# Mutating a nanobody against a bacterial four helix bundle protein

The target was a bacterial four helix bundle protein: MNLMANYKNLIAWQKAHKLALLIYKLTESFPRHEQFALTTQLRRAVLSIPTNIVEGYNRKSKKEFVHFIDIALGSVAEVEYLLEFSVDLGYINEADIKESKMLIVEVGKLLWSIQKSQLQP

The starting nanobody, numbered sequentially along its chain, was: QVQLVESGGGLVQAGDSLRLSCAASGRTYSAIEMGWFRQAPGKERERVASILSIGDITDYADSVKGRFTISRDNAKRTLYLQMNTLKPEDTAVYYCAARFAGEGPYWGQGTQVTVSS

In silico complex, binder last:
Amino acid sequence: MNLMANYKNLIAWQKAHKLALLIYKLTESFPRHEQFALTTQLRRAVLSIPTNIVEGYNRKSKKEFVHFIDIALGSVAEVEYLLEFSVDLGYINEADIKESKMLIVEVGKLLWSIQKSQLQP
Amino acid sequence: QVQLVESGGGLVQAGDSLRLSCAASGRTYSAIEMGWFRQAPGKERERVASILSIGDITDYADSVKGRFTISRDNAKRTLYLQMNTLKPEDTAVYYCAARFAGEGPYWGQGTQVTVSS
Repeated sequence: MNLMANYKNLIAWQKAHKLALLIYKLTESFPRHEQFALTTQLRRAVLSIPTNIVEGYNRKSKKEFVHFIDIALGSVAEVEYLLEFSVDLGYINEADIKESKMLIVEVGKLLWSIQKSQLQP
Repeated sequence: QVQLVESGGGLVQAGDSLRLSCAASGRTYSAIEMGWFRQAPGKERERVASILSIGDITDYADSVKGRFTISRDNAKRTLYLQMNTLKPEDTAVYYCAARFAGEGPYWGQGTQVTVSS
């Protein structure tokens, strides 16, 4: 049995992984002076999304699972902001981030759907 | 500290519209999710509408779809609920809620909405 392959069947993970690859590609064109600033921050935030999905997937308790999904959602929001900020700075344009923005919303919807089935008022 | 204060409730007739506001202070600007819940006398608190900061994605309880609209204004730090075509069964105390990644929810004190037939 290959336990690592099980999380790869999760659509939320697949979309988050794709987003991470896109963000790494996009940030290759960022100015060199951002190497240890915005570039690092954006790459850290986007990698946190699939990482926390995997962490939550491997937990036994519902509370821990929801906790990691919450962290992943927070990282999606951070990526959304940092991409918009990168456009405002002129490092990339709206056309360059179209696919990334679609994935951000899609991952957000998927993670939120998972979390809502776990949470009650 | 997170503080949420609801306003805009009142007594209205069936078919009327009403707009609720939730003034937010403290950390609510960075909330991952905000929403409206309601509690009628003798019933459990139920979700009415939610909005996710990511893409302003919204979700509604079936009983209010097409009649209620949730929205937010980050500049004013305010969450809104536009309630159209009100029915007597919408009568309840309405609560604003906010949560952060890994933290929450935080609740306001509520505002009464009463819909007479």

All structures and binding effects described here were computed, not measured.

## Trial 1: Ala101Val

Ala101, in the binder's CDR3, rested against target Asp70. With valine there, predicted affinity was higher, and the mutation was kept. Val101 met the same aspartate, so its extra methyl groups may simply have filled the space better.

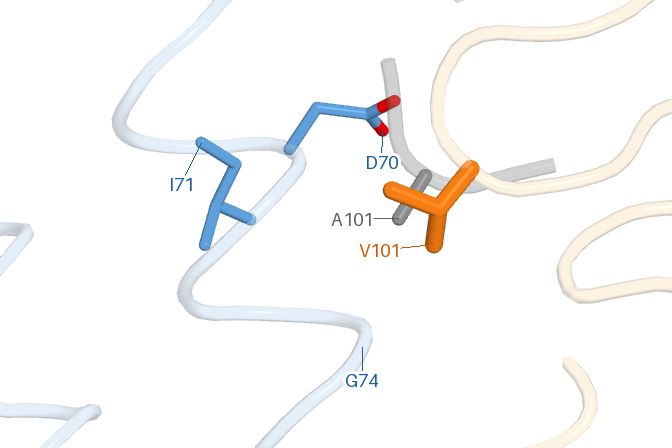
Ala101Val, with the old side chain in gray, the new one in orange, and target Asp70, Ile71 and Gly74 in blue. Here and below, any dashes link polar atoms that lie close in one sampled model; the text follows the consensus of the predictions, so the two can differ.

## Trial 2: Gly102Leu

The neighboring Gly102 made a backbone hydrogen bond to target Asp70. Leucine gave much lower predicted affinity than the best design so far and was dropped. Leu102 found no stable partner, although binder Glu33 gained a hydrogen bond to the backbone of target Gln118. Losing the Asp70 bond probably contributed to the decline.

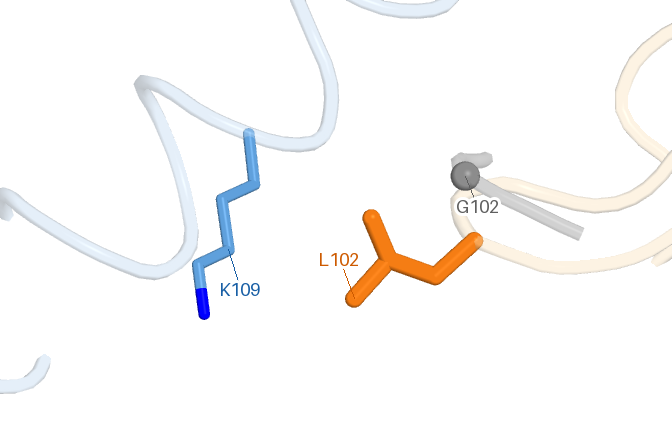
Gly102Leu and target Lys109, with the old binder laid onto the new pose.

## Trial 3: Ile32Leu/Gly55Ala/Ile57Leu

Ile32 in CDR1 grazed target Leu73, Gly74 and Ala77. In CDR2, the Gly55 backbone hydrogen-bonded to target Glu80, and Ile57 lay against target Val105, Lys109 and Trp112. Predicted affinity was higher, and all three mutations were carried forward.

Leu32 settled against Leu73, Ala55 preserved the Glu80 bond, and Leu57 retained Lys109 and Trp112. Binder Asp59 gained a salt bridge to target Lys116, while binder Glu33 and Phe37 left target Leu119, and Glu33 lost a hydrogen bond to target Ser117. Better nonpolar fit and the new charge pair may have helped, but no single mutation could be credited.

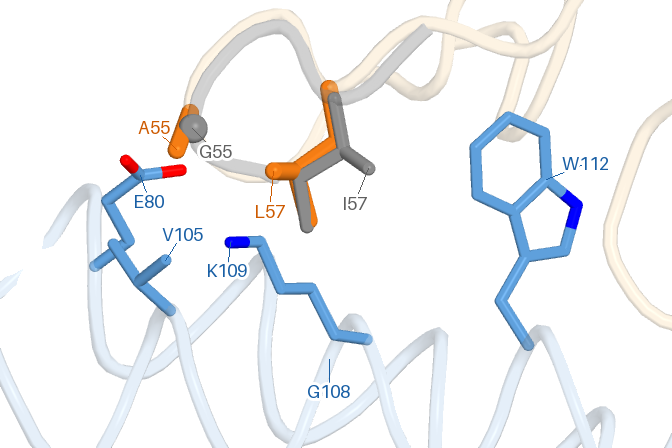
Ile57Leu and Gly55Ala with target Glu80, Val105, Lys109 and Trp112.

## Trial 4: Ile54Leu

Binder Ile54 sat on a hydrophobic patch formed by target Leu73, Val76 and Ala77. Its isomer leucine made predicted affinity much lower, so isoleucine stayed. Leu54 kept Val76 and Ala77 but exchanged Leu73 for target Glu80 and Gly108. Moving the branch point apparently drew the side chain from a nonpolar partner toward a charged one.

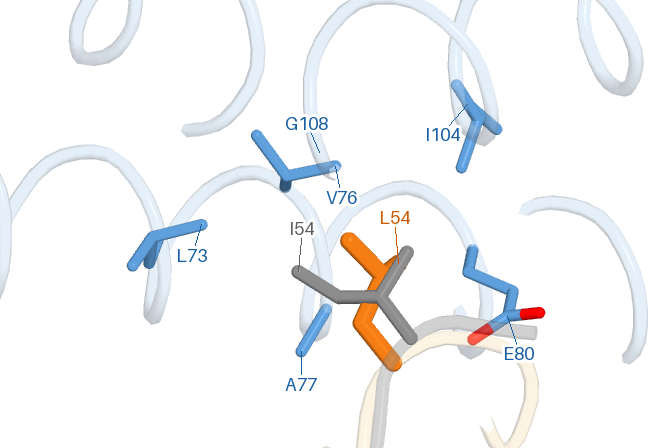
Ile54Leu with target Leu73, Val76, Ala77, Glu80 and Gly108.

## Trial 5: Ala55Arg/Leu57Trp

Binder Ala55 bonded through its backbone to target Glu80, and Leu57 leaned on target Lys109 and Trp112. Predicted affinity was far lower for this pair, which was discarded. No reliable binding arrangement emerged. Two bulky side chains may have crowded CDR2, whatever attraction arginine offered the glutamate.

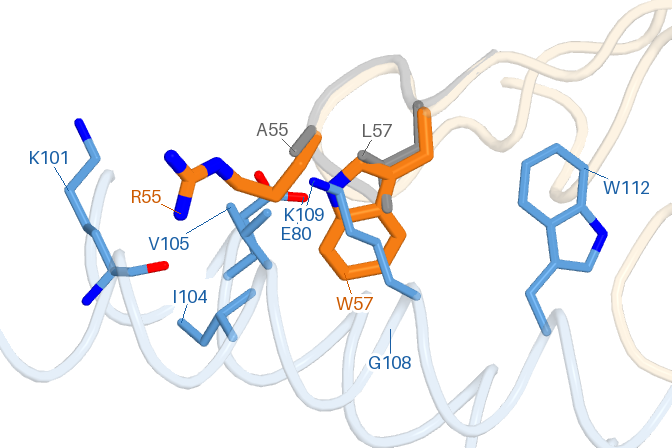
Ala55Arg/Leu57Trp laid onto the earlier pose, with target Glu80, Lys109 and Trp112.

## Trial 6: Ala31Ile/Gly102Leu

Ala31 in CDR1 had no lasting contact with the target, while binder Gly102 still made its backbone bond to target Asp70. The pair gave higher predicted affinity and became part of the best design so far.

Ile31 also lacked a stable partner. Leu102 this time kept the backbone bond and nestled against target His67, Asp70 and Ile71, while binder Val101 gave up Asp70. Leucine thus seemed useful when it added buried surface without sacrificing the bond. Either Ile31 or the mutations from trial 3 could have accounted for the difference from trial 2.

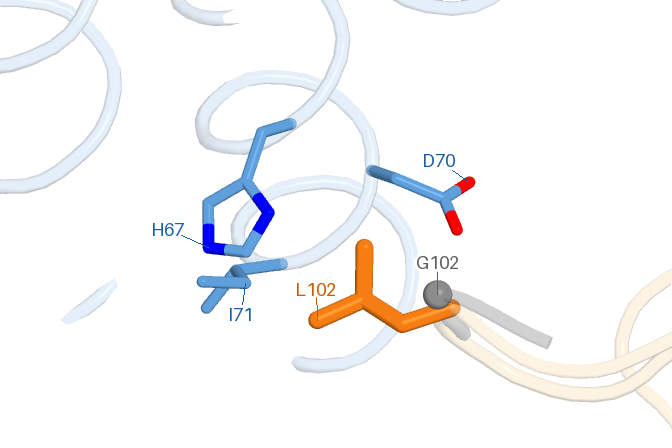
Gly102Leu with target His67, Asp70 and Ile71.

## Trial 7: Leu57Pro/Asp59Val/Val101Leu

Binder Leu57 touched target Lys109 and Trp112, Asp59 touched Trp112 and paired with target Lys116, and Val101 now met target Ile71. The variant had much lower predicted affinity and was set aside. It could not be placed with confidence. Proline may have distorted CDR2, and Val59 could not form a salt bridge, but the three effects were inseparable.

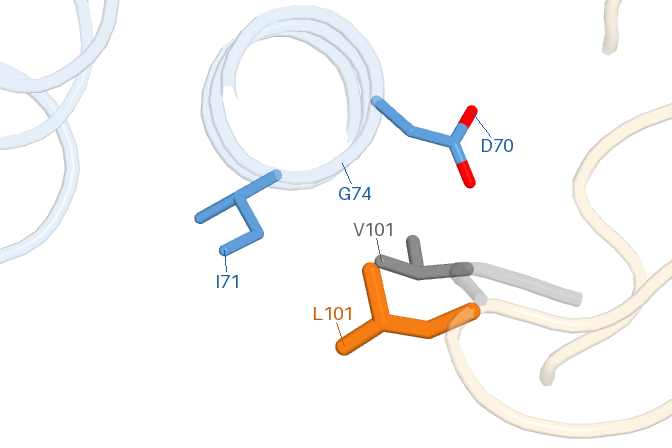
Val101Leu laid onto the earlier pose, with target Asp70, Ile71 and Gly74.

## Trial 8: Ile54Asp

Binder Ile54 now covered target Leu73, Val76, Ala77 and Gly108. With aspartate, predicted affinity was far lower, and isoleucine was retained. The modelled complex was uncertain, but burying a carboxylate on this patch would probably cost hydration without supplying a compensating partner.

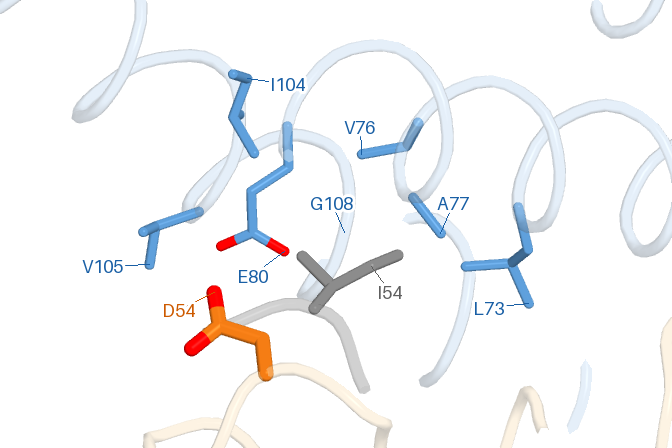
Ile54Asp laid onto the earlier pose, with target Leu73, Val76, Ala77 and Gly108.

## Trial 9: Leu52Gly/Thr58Gly/Arg99Asn

Binder Leu52 pressed on target Trp112, which Thr58 only brushed. Binder Arg99 formed a salt bridge with target Asp70 and a hydrogen bond with target Gln115. Much lower predicted affinity ruled the combination out. No dependable structure resulted, though lost packing, a more flexible CDR2 and the missing charge were all plausible causes.

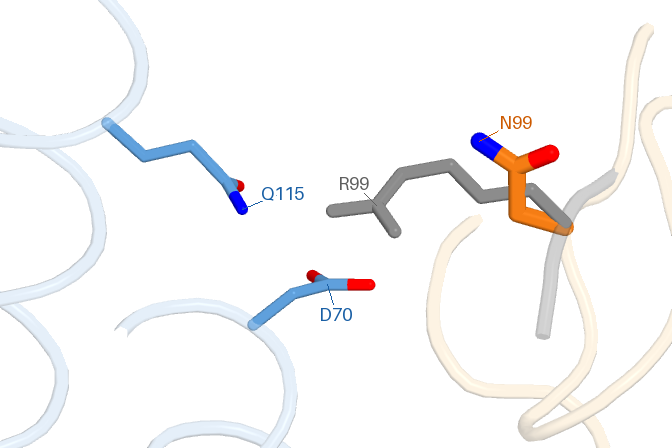
Arg99Asn laid onto the earlier pose, with target Asp70 and Gln115.

## Trial 10: Leu57Gln/Thr58Ser

Binder Leu57 lay across target Lys109 and Trp112, with Thr58 just reaching the tryptophan. Predicted affinity came out far lower, and neither mutation was kept. The binder's placement was unresolved. A polar amide may have suited the indole ring and lysine's methylene chain less well than leucine, although Ser58 could also have contributed.

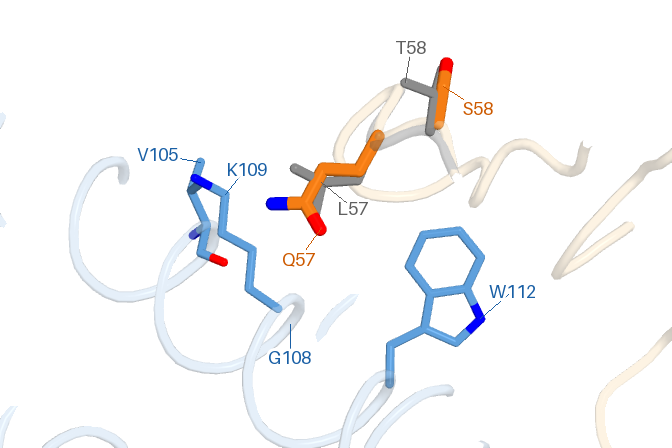
Leu57Gln/Thr58Ser laid onto the earlier pose, with target Val105, Lys109 and Trp112.

## Trial 11: Leu57Met

Binder Leu57, still against target Lys109 and Trp112, was next changed alone. Predicted affinity was essentially unchanged, and leucine remained. Met57 preserved both contacts and also reached target Gly108, suggesting that another nonpolar chain of similar size could do the same job.

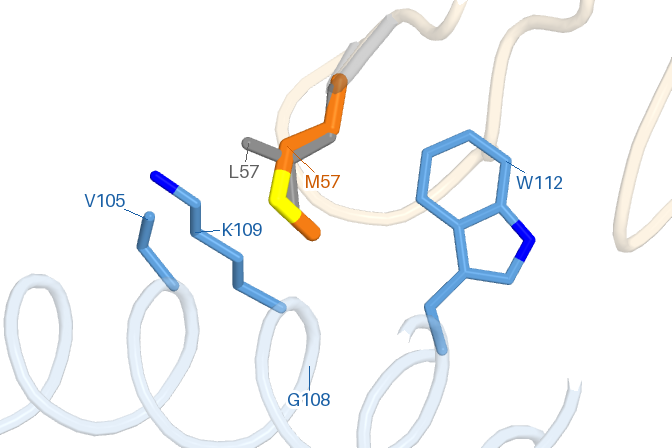
Leu57Met with target Val105, Gly108, Lys109 and Trp112.

## Trial 12: Glu33Val/Leu52Met

Binder Glu33 and Leu52 both bordered target Trp112. Replacing them left predicted affinity much lower, so both were retained. Val33 and Met52 still touched the tryptophan, but binder Ser50, Leu57 and Asp59 no longer did. New contacts joined binder Val33 and Phe37 to target Leu119, and binder Phe37 and Arg45 to target Pro121. These apparently could not make up for the looser enclosure of Trp112.

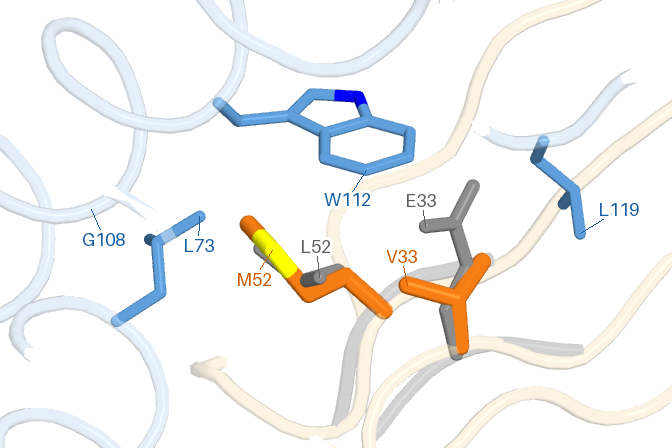
Glu33Val/Leu52Met with target Leu73, Gly108, Trp112 and Leu119.

## Trial 13: Leu57Thr/Phe100Tyr

Binder Leu57 contacted target Lys109 and Trp112, while Phe100 in CDR3 skimmed target Asp70. Against the best design so far, predicted affinity was far lower, and the pair was dropped. The binder shifted. Thr57 kept both partners, Tyr100 had no persistent contact, and binder Leu102 lost its packing against Asp70. The smaller, more polar threonine may have fitted less well, but either mutation could have caused the movement.

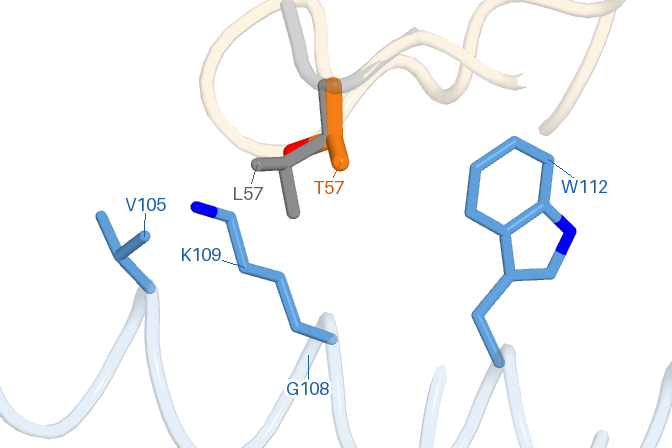
Leu57Thr with target Val105, Gly108, Lys109 and Trp112.

## Trial 14: Ser50Arg/Thr58Trp

Binder Ser50 sat against target Trp112, and Thr58 made glancing contact with it. The result was much lower predicted affinity, and the mutations were discarded. No trustworthy pose was found. The larger side chains may have lacked room around the tryptophan.

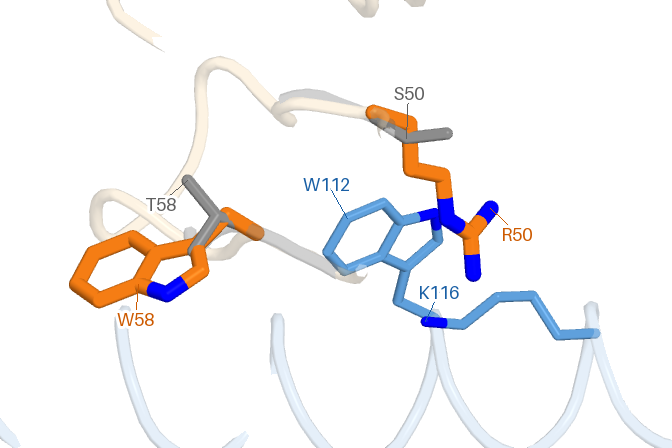
Ser50Arg/Thr58Trp laid onto the earlier pose, with target Trp112 and Lys116.

## Trial 15: Arg99Asn

Binder Arg99, which linked target Asp70 and Gln115, was now replaced on its own. Predicted affinity was far lower, so arginine stayed. The complex was again poorly defined. Short, neutral asparagine could not make the salt bridge and probably could not span both partners. This mutation might have sufficed for the loss in trial 9, leaving the effects of the two glycines unknown.

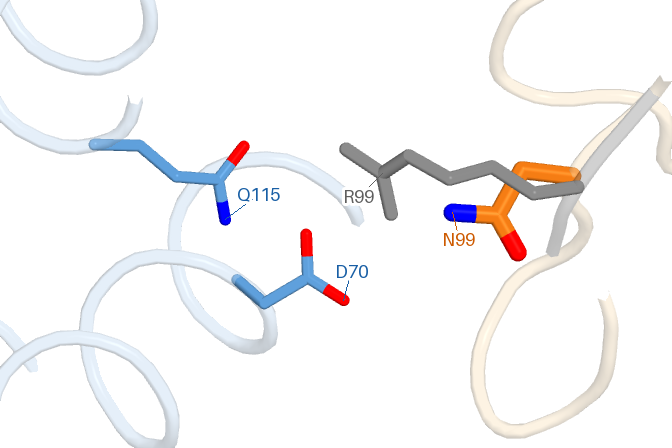
Arg99Asn alone laid onto the earlier pose, with target Asp70 and Gln115.

## Trial 16: Asp59Leu/Leu102Phe

Binder Asp59 touched target Trp112 and paired with target Lys116. Binder Leu102 covered target His67, Asp70 and Ile71 and made the backbone bond to Asp70. Together the mutations gave much lower predicted affinity and were not adopted.

Leu59 kept Trp112 but lost the salt bridge, and Phe102 held only His67 and Ile71. Binder Glu33 and Phe37 returned to target Leu119, with Glu33 again bonding to target Ser117. Losing the polar links to Lys116 and Asp70 probably outweighed these gains.

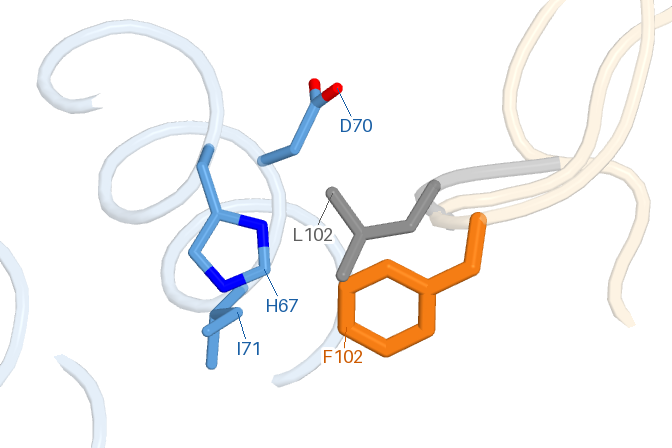
Leu102Phe with target His67, Asp70 and Ile71.

## The final design: Ala31Ile/Ile32Leu/Gly55Ala/Ile57Leu/Ala101Val/Gly102Leu

The best design overall arose in trial 6 and included the mutations from trials 1 and 3. Its predicted affinity was much higher than that of the starting nanobody, and its interface was modelled with confidence.

Its sequence was: QVQLVESGGGLVQAGDSLRLSCAASGRTYSILEMGWFRQAPGKERERVASILSIADLTDYADSVKGRFTISRDNAKRTLYLQMNTLKPEDTAVYYCAARFVLEGPYWGQGTQVTVSS

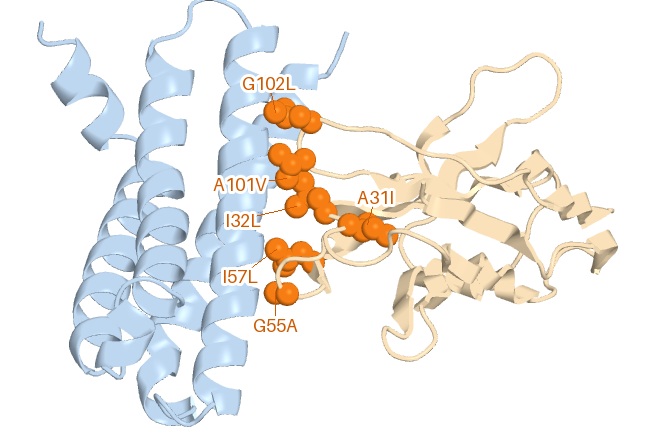
The final complex, with the target in pale blue, the binder in pale orange and the side chains that differ from the start as orange spheres.

## What this target wants from a binder

The predictions favored closely fitted aliphatic side chains on the target's helices. Binder position 54 needed isoleucine, rather than leucine or aspartate, on the patch around target Leu73, which binder Leu32 also touched. Target Trp112 was best enclosed by binder Glu33, Ser50, Leu52, Leu57 and Asp59, with methionine about as good at 57.

They also favored keeping the polar links: binder Arg99 to target Asp70 and Gln115, binder Asp59 to target Lys116, and the backbones of binder residues 55 and 102 to target Glu80 and Asp70, respectively. Leucine at 102 belonged to an improved design only when that backbone bond survived.

The clearest things to avoid were changing the shape or charge at binder position 54 and removing Arg99. On evidence from combined mutations only, the predictions also disfavored bulky additions to CDR2, proline or polar residues at 57, and nonpolar residues at 59. Extra contacts around target Leu119 did not appear to compensate for a looser hold on Trp112 or Asp70.